User: The target is a bacterial phage-related protein, with this sequence: MKWSITFYNVNVQQEIRSWPVGIHADFLRLVQLLEEFGMDLRMPHSRAMGKGLFELRCKGSEGIGRAFYCTVKGQNIVILHSFIKKTQETPAKELRTAQKRLKEVKNG

The starting design is a 78-residue minibinder: QSEKLIRKAIIAVLYLFSEFGTPKKAYNYIKKMSKKEQKEYKRMVKIGIKALKRNRDKFYAKLIKALIKFLEELKKLL

The two are predicted to dock like this:
């Protein structure tokens, strides 16, 4: 059983493609796992953020990346927002962006 | 069945590249494993190289080029 994965827009896709190659490679690995396991993907690969928002936890030798995603009907996953983690804490604006896009995707 | 093996190989090679960054570090990790496990990684690297070369995407060209170079060098060490 395989899940389809799309991006909220081209800018999210381009942001991830700009990541250091090791972090980008880990994103692709986690996408392979996400396509297979979907909602069953757990820590350390994915973290539930509440209210249907999830976080892919990408890691490479260069650092850490995060990609927020949600599920939509028909076994479809949308990557909503991504960023390179530069500090230990996740900036609140990154979470707010993902939450806003979650509402848009679920209501549209 | 062949699709599952290819997916497993792709996951494994992406992990080696992302976790270790250089062929030497990945080799040192694999070399500490049993002979059976080392042979399995050698097989997965070979399958991974073939799969990546067949699935070129212009949007991923720089990553795929770097990954194939890493794996070719790792294959020589294994």
């Amino acid at each position: 059983m395989k899940w389809s994965i799309t991006f909220y827009n081209v800018n999210v896709q381009q942001e991830i493609r700009s990541w250091p190659v090791g972090i980008h490679a880990d994103f692709l690995r986690l996408v392979q796992l996400l396509e297979e396991f979907g909602m069953d993907l757990r820590m350390p690969h994915s973290r539930a953020m509440g209210k249907g928002l999830f976080e892919l936890r990408c890691k490479g030798s260069e650092g850490i990346g995060r990609a927020f995603y949600c599920t939509v009907k028909g076994q479809n996953i949308v990557i909503l927002h991504s960023f390179i983690k530069k500090t230990q804490e996740t900036p609140a604006k990154e979470l707010r962006t993902a939450q806003k896009r979650l509402k848009e995707v679920k209501n549209g | 069945q062949s699709e599952k093996l290819i997916r497993k190989a792709i996951i494994a090679v992406l992990y080696l590249f992302s976790e270790f960054g250089t062929p030497k570090k990945a080799y040192n990790y694999i070399k500490k494993m049993s002979k059976k496990e080392q042979k399995e990684y050698k097989r997965m690297v070979k399958i991974g190289i073939k799969a990546l070369k067949r699935n070129r995407d212009k949007f991923y060209a720089k990553l795929i080029k770097a990954l194939i170079k890493f794996l070719e060098e790792l294959k020589k060490l294994l």

What site does it cover?

Reply: A mostly helical surface, where the target's nonpolar Val21, Ala25 and Leu28 lie among polar and charged residues such as Arg17, Arg29, Gln32 and Glu35. The binder meets it with helix 1, helix 4 and the loop before helix 4. All structures and outcomes here come from computation, not from measurement.

User: How do the binder mutations Leu14Phe and Phe59Tyr fare together?

Reply: Predicted binding is much weaker. Leu14, in helix 1, rests against the target's Ala25, Leu28 and Arg29, and the loop's Phe59 against target Arg17. The variant has no reliable pose, so neither mutation can be singled out.

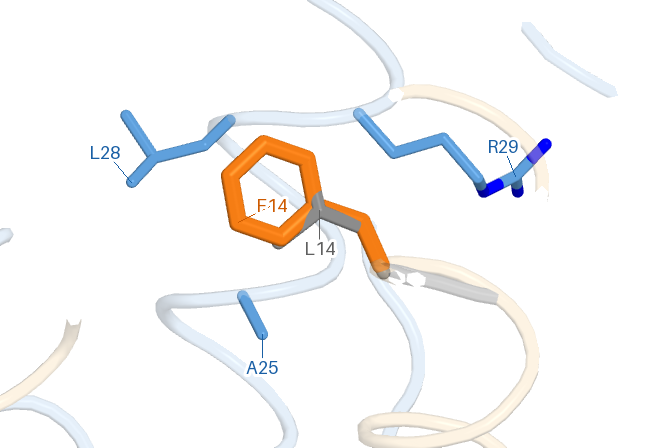
Leu14Phe beside target Ala25, Leu28 and Arg29, with the old side chain gray, the new one orange and target residues blue. Here and below, any dashes link polar atoms that lie close in one sampled model; the text follows the consensus of the predictions, so the two can differ.

User: What about Gly48Thr, in helix 3?

Reply: Predicted affinity is essentially unchanged. Neither residue keeps contact with the target. Binder Phe59 picks up target Phe7, Ile16 and His24 without evident benefit, and the start remains the working design.

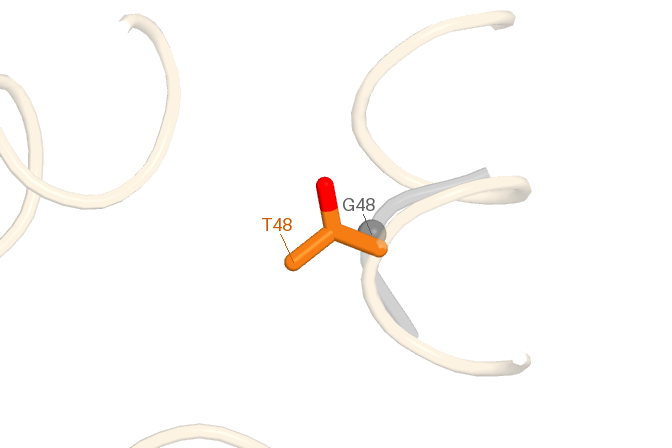
Gly48Thr, with no target residue close enough to draw.

User: And Arg7His, Tyr60Trp and Leu63Ile?

Reply: Predicted affinity is far lower. In helix 1, Arg7 hydrogen-bonds to target Gln32 and forms a salt bridge with Glu35; histidine only touches Gln32 and hydrogen-bonds to Glu36. The loop's Trp60 trades target Arg17 for Phe27, while Ile63, in helix 4, loses target Val21 and Leu28. Any of these losses could matter.

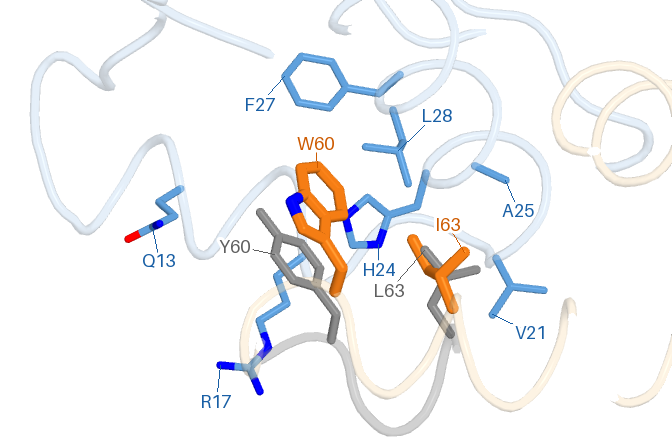
Leu63Ile and Tyr60Trp near target Arg17, Val21, His24, Phe27 and Leu28.

User: What does Arg7His do alongside Phe17Tyr?

Reply: The pair makes predicted binding much weaker, with no dependable placement. It alters both Arg7's polar network and the helix 1 ring lying over target Val21, Gly22 and Ala25. Histidine may lack the reach and charge needed, but is not isolated here.

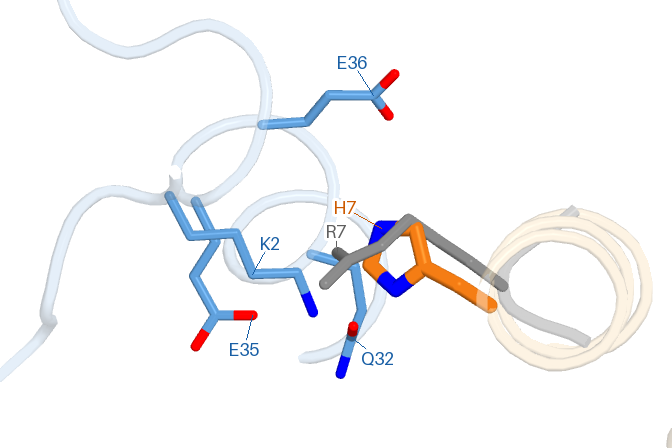
Arg7His with target Lys2, Gln32, Glu35 and Glu36.

User: How does Leu14Met do alone?

Reply: Predicted binding is weaker. Methionine touches the same target residues, Ala25, Leu28 and Arg29, so the contacts don't explain the drop. Its more flexible chain may cost more to hold still.

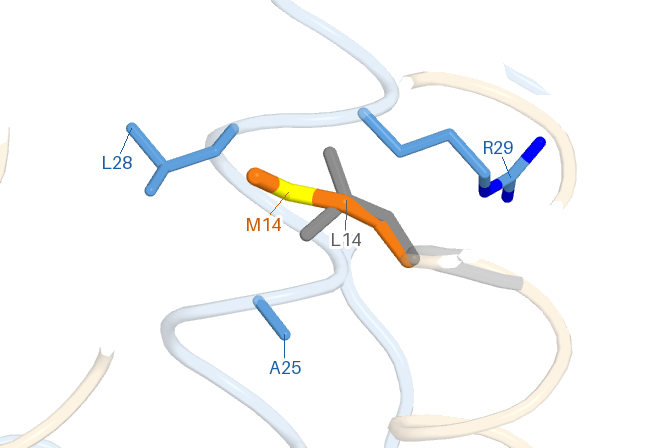
Leu14Met beside target Ala25, Leu28 and Arg29.

User: What about Val13Ile, Arg56Lys and Phe59Glu?

Reply: Predicted affinity stays about level. Binder positions 13 and 56, in helices 1 and 3, make no lasting target contact before or after. Glu59 still lies against target Arg17 and adds a salt bridge, but with no net gain the variant is set aside.

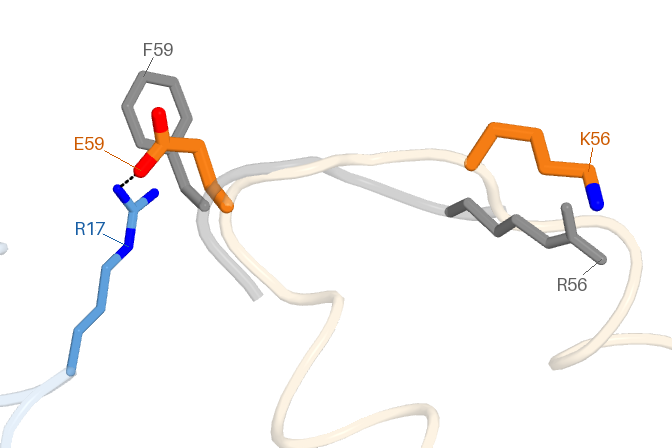
Phe59Glu and Arg56Lys, with target Arg17.

User: And Glu19Met, in helix 1?

Reply: There is little change in predicted binding. Glutamate grazes target Ser61, whereas methionine leans on target Lys59, and binder Phe17 loses target Gly22. The working design stays as it is.

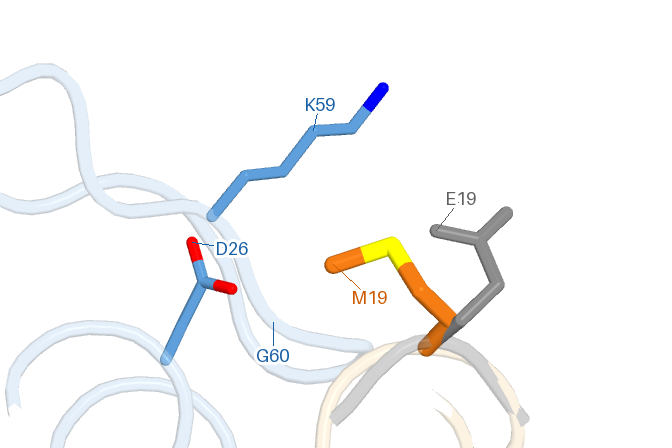
Glu19Met near target Asp26, Lys59 and Gly60.

User: What comes of Ile11Gln, Leu14His and Phe59Gln?

Reply: Much lower predicted affinity, and no trustworthy pose. Ile11, in helix 1, normally sits against target Arg29, Gln32 and Leu33. All three mutations put polar groups in place of hydrophobic contacts, which probably makes burial costly.

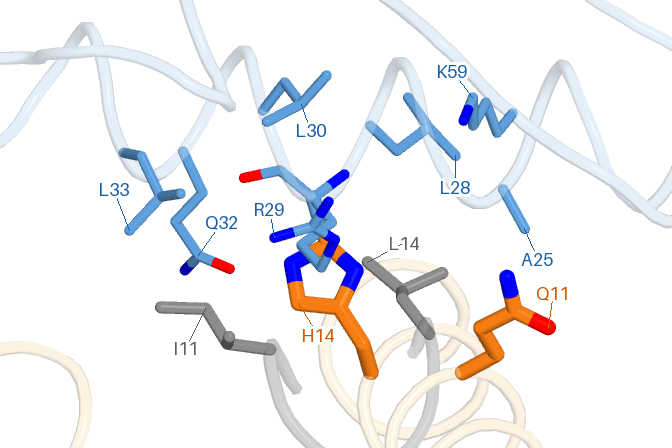
Leu14His and Ile11Gln among target Ala25, Leu28, Arg29, Gln32 and Leu33.

User: What does Tyr60Asp do?

Reply: Predicted binding is stronger. Tyrosine lies against target Arg17, His24 and Leu28; aspartate gives up Leu28, keeps His24 and forms a salt bridge with Arg17. Charge pairing seems to serve this loop position better than aromatic bulk. This variant becomes the working design.

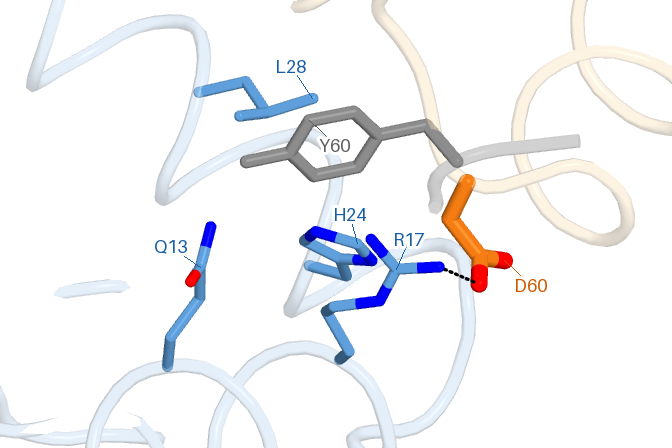
Tyr60Asp with target Gln13, Arg17, His24 and Leu28.

User: From there, how about Glu19Ile with Leu63Tyr?

Reply: Predicted affinity is far lower, and the placement is uncertain. Glu19 has no stable contact in the working design, but Leu63 nestles among target Val21, His24, Ala25 and Leu28. Tyrosine may be too large there, though the pair's effects can't be separated.

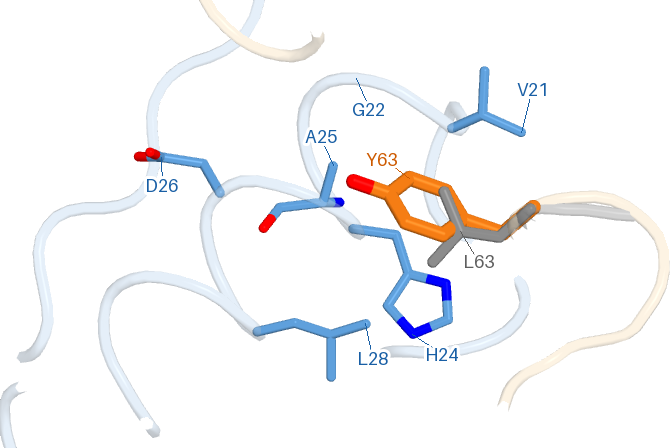
Leu63Tyr laid onto the earlier design's pose, near target Val21, His24, Ala25 and Leu28.

User: And Phe17Ser?

Reply: It leaves predicted binding much weaker. Phenylalanine covers target Val21, Gly22 and Ala25, while serine only brushes the last two. Binder Leu63 also loses Ala25. A small polar side chain apparently cannot cover this nonpolar patch.

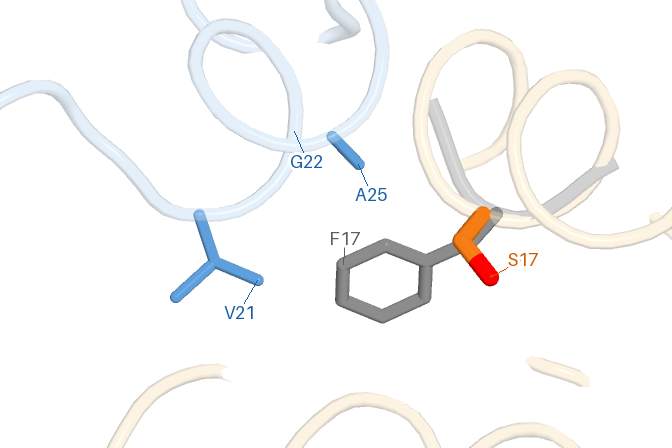
Phe17Ser beside target Val21, Gly22 and Ala25.

User: What about Ile10Tyr with Glu19Lys?

Reply: Predicted affinity is higher, and both join the working design. In helix 1, Tyr10 reaches target Gln32, where isoleucine has no steady contact, and Lys19 skims target Ser61. Elsewhere, binder Glu3 gains a salt bridge with target Lys2, binder Ser18 meets target Ala25, and binder Phe17 loses target Gly22. The added packing and charge pairing may help, but neither mutation earns the credit alone.

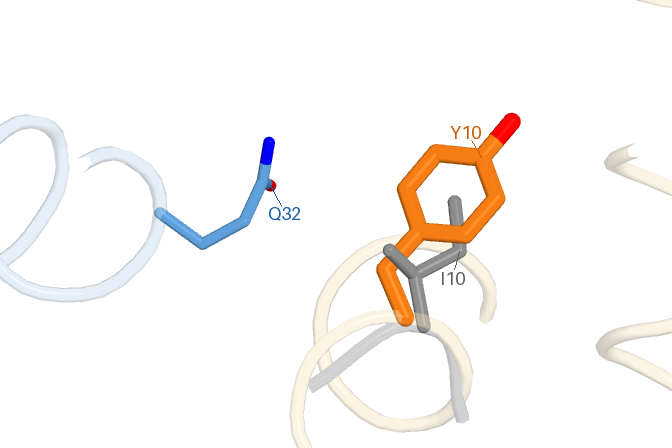
Ile10Tyr with target Gln32.

User: How do Val13Leu, Leu14Phe and Phe17Tyr fare?

Reply: Together they give weaker predicted binding. Leu13 stays off the target, Phe14 exchanges target Ala25 for Gln32, and Tyr17 keeps target Val21 and Ala25. Binder Asp60 gains packing with target Arg17, while binder Lys62 loses target Val21. These shifts offer no clear cause.

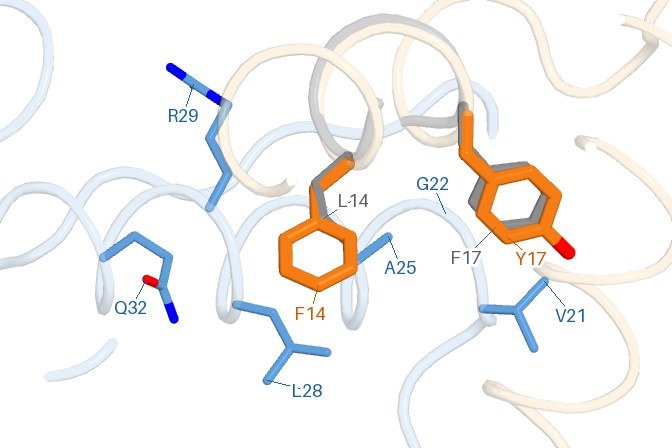
Leu14Phe and Phe17Tyr near target Val21, Ala25, Leu28, Arg29 and Gln32.

User: And Leu14Tyr by itself?

Reply: Predicted affinity is lower. Tyrosine keeps target Leu28 and Arg29 but loses Ala25. Binder Asp60 also loses target His24, although binder Phe17 and Leu63 gain target Gly22 and Val21, respectively. The long, hydroxyl-tipped ring may fit less well than leucine.

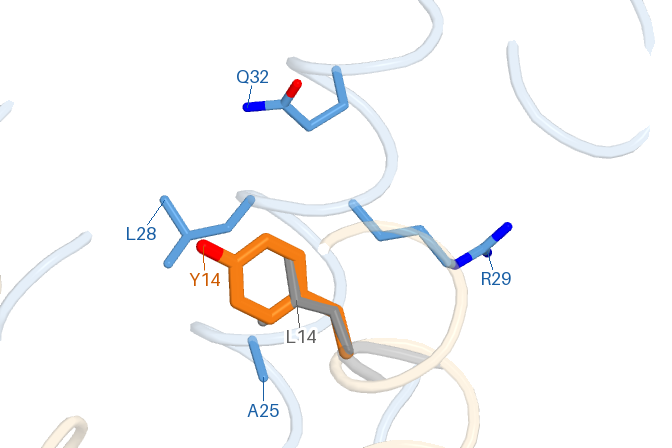
Leu14Tyr beside target Ala25, Leu28, Arg29 and Gln32.

User: What if Leu14Tyr comes with Phe17Leu?

Reply: Then predicted binding is much weaker. Both side chains that meet over target Ala25 are replaced, but no convincing pose emerges to show what the new ones do.

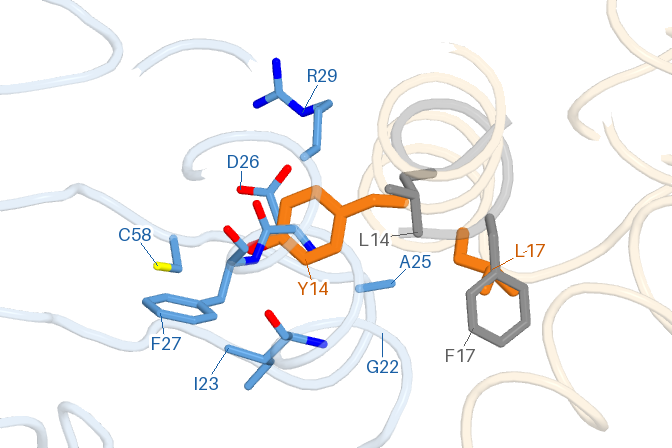
Leu14Tyr and Phe17Leu laid onto the earlier design's pose, near target Gly22, Ala25, Asp26 and Arg29.

User: How about Arg7Asn with Leu14Glu?

Reply: Predicted affinity is far lower, again without a reliable pose. Asparagine cannot reproduce Arg7's salt bridge to target Glu35, and glutamate brings charge to a position facing target Ala25 and Leu28. Either could be responsible.

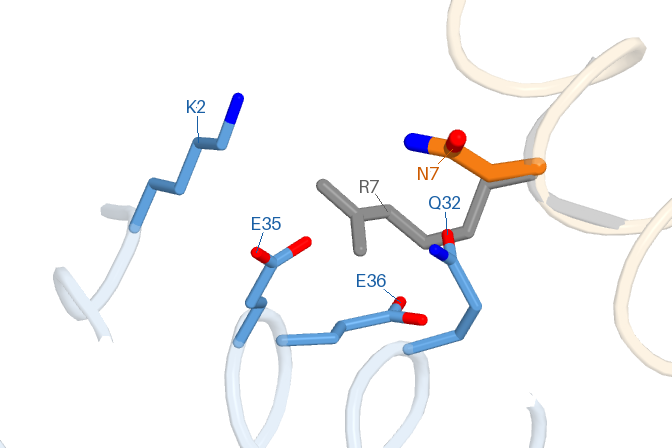
Arg7Asn laid onto the earlier design's pose, with target Lys2, Gln32, Glu35 and Glu36.

User: And Leu14Phe, Phe17Ile and Lys19Gln?

Reply: Predicted binding is stronger, so all three are kept. Phe14 again swaps target Ala25 for Gln32, Ile17 retains only target Val21, and Gln19 replaces a glancing contact with a hydrogen bond to the backbone of target Lys59. Binder Leu63 shifts from target Ala25 to Val21, which also meets binder Ala66 instead of Lys62. Since Phe14 fares poorly in variants with an aromatic residue at 17, the smaller isoleucine may make room for it, though no variant isolates this.

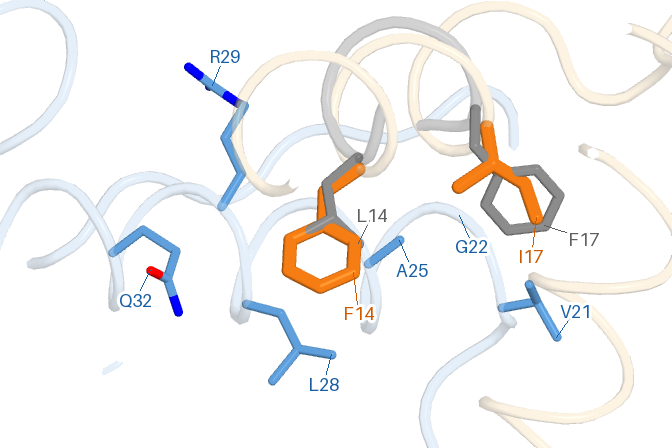
Leu14Phe and Phe17Ile near target Val21, Ala25, Leu28, Arg29 and Gln32.

User: Which design is best overall?

Reply: That last variant, whose predicted affinity is far higher than the start's and whose interface is confidently modelled. It carries Ile10Tyr, Leu14Phe, Phe17Ile, Glu19Gln and Tyr60Asp: QSEKLIRKAYIAVFYLISQFGTPKKAYNYIKKMSKKEQKEYKRMVKIGIKALKRNRDKFDAKLIKALIKFLEELKKLL

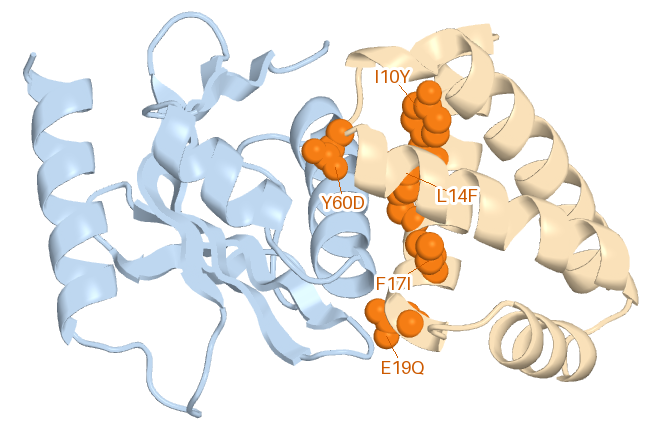
The final complex, with the target pale blue, the binder pale orange and side chains that differ from the start as orange spheres.

User: What does this target want from a binder?

Reply: The predictions favor a hydrophobic center with polar partners around it. Binder Ile11, Phe14, Ile17 and Leu63 cover the target from Val21 to Leu33, flanked by binder Tyr10 on target Gln32 and binder Tyr15 on target Arg29. At the edges, they favor arginine at 7 for target Gln32 and Glu35, aspartate at 60 for target Arg17, and hydrogen bonds from Ser18 and Gln19 to the target's backbone.

Positions 14 and 17 seem best chosen together: leucine with phenylalanine, or phenylalanine with isoleucine, the latter seen only alongside Gln19. The predictions disfavor serine at 17 and methionine or tyrosine at 14. On the less direct evidence of combined mutations, they also argue against replacing Arg7 or Leu63, putting polar residues at 11 or 14, and having aromatic rings at both 14 and 17.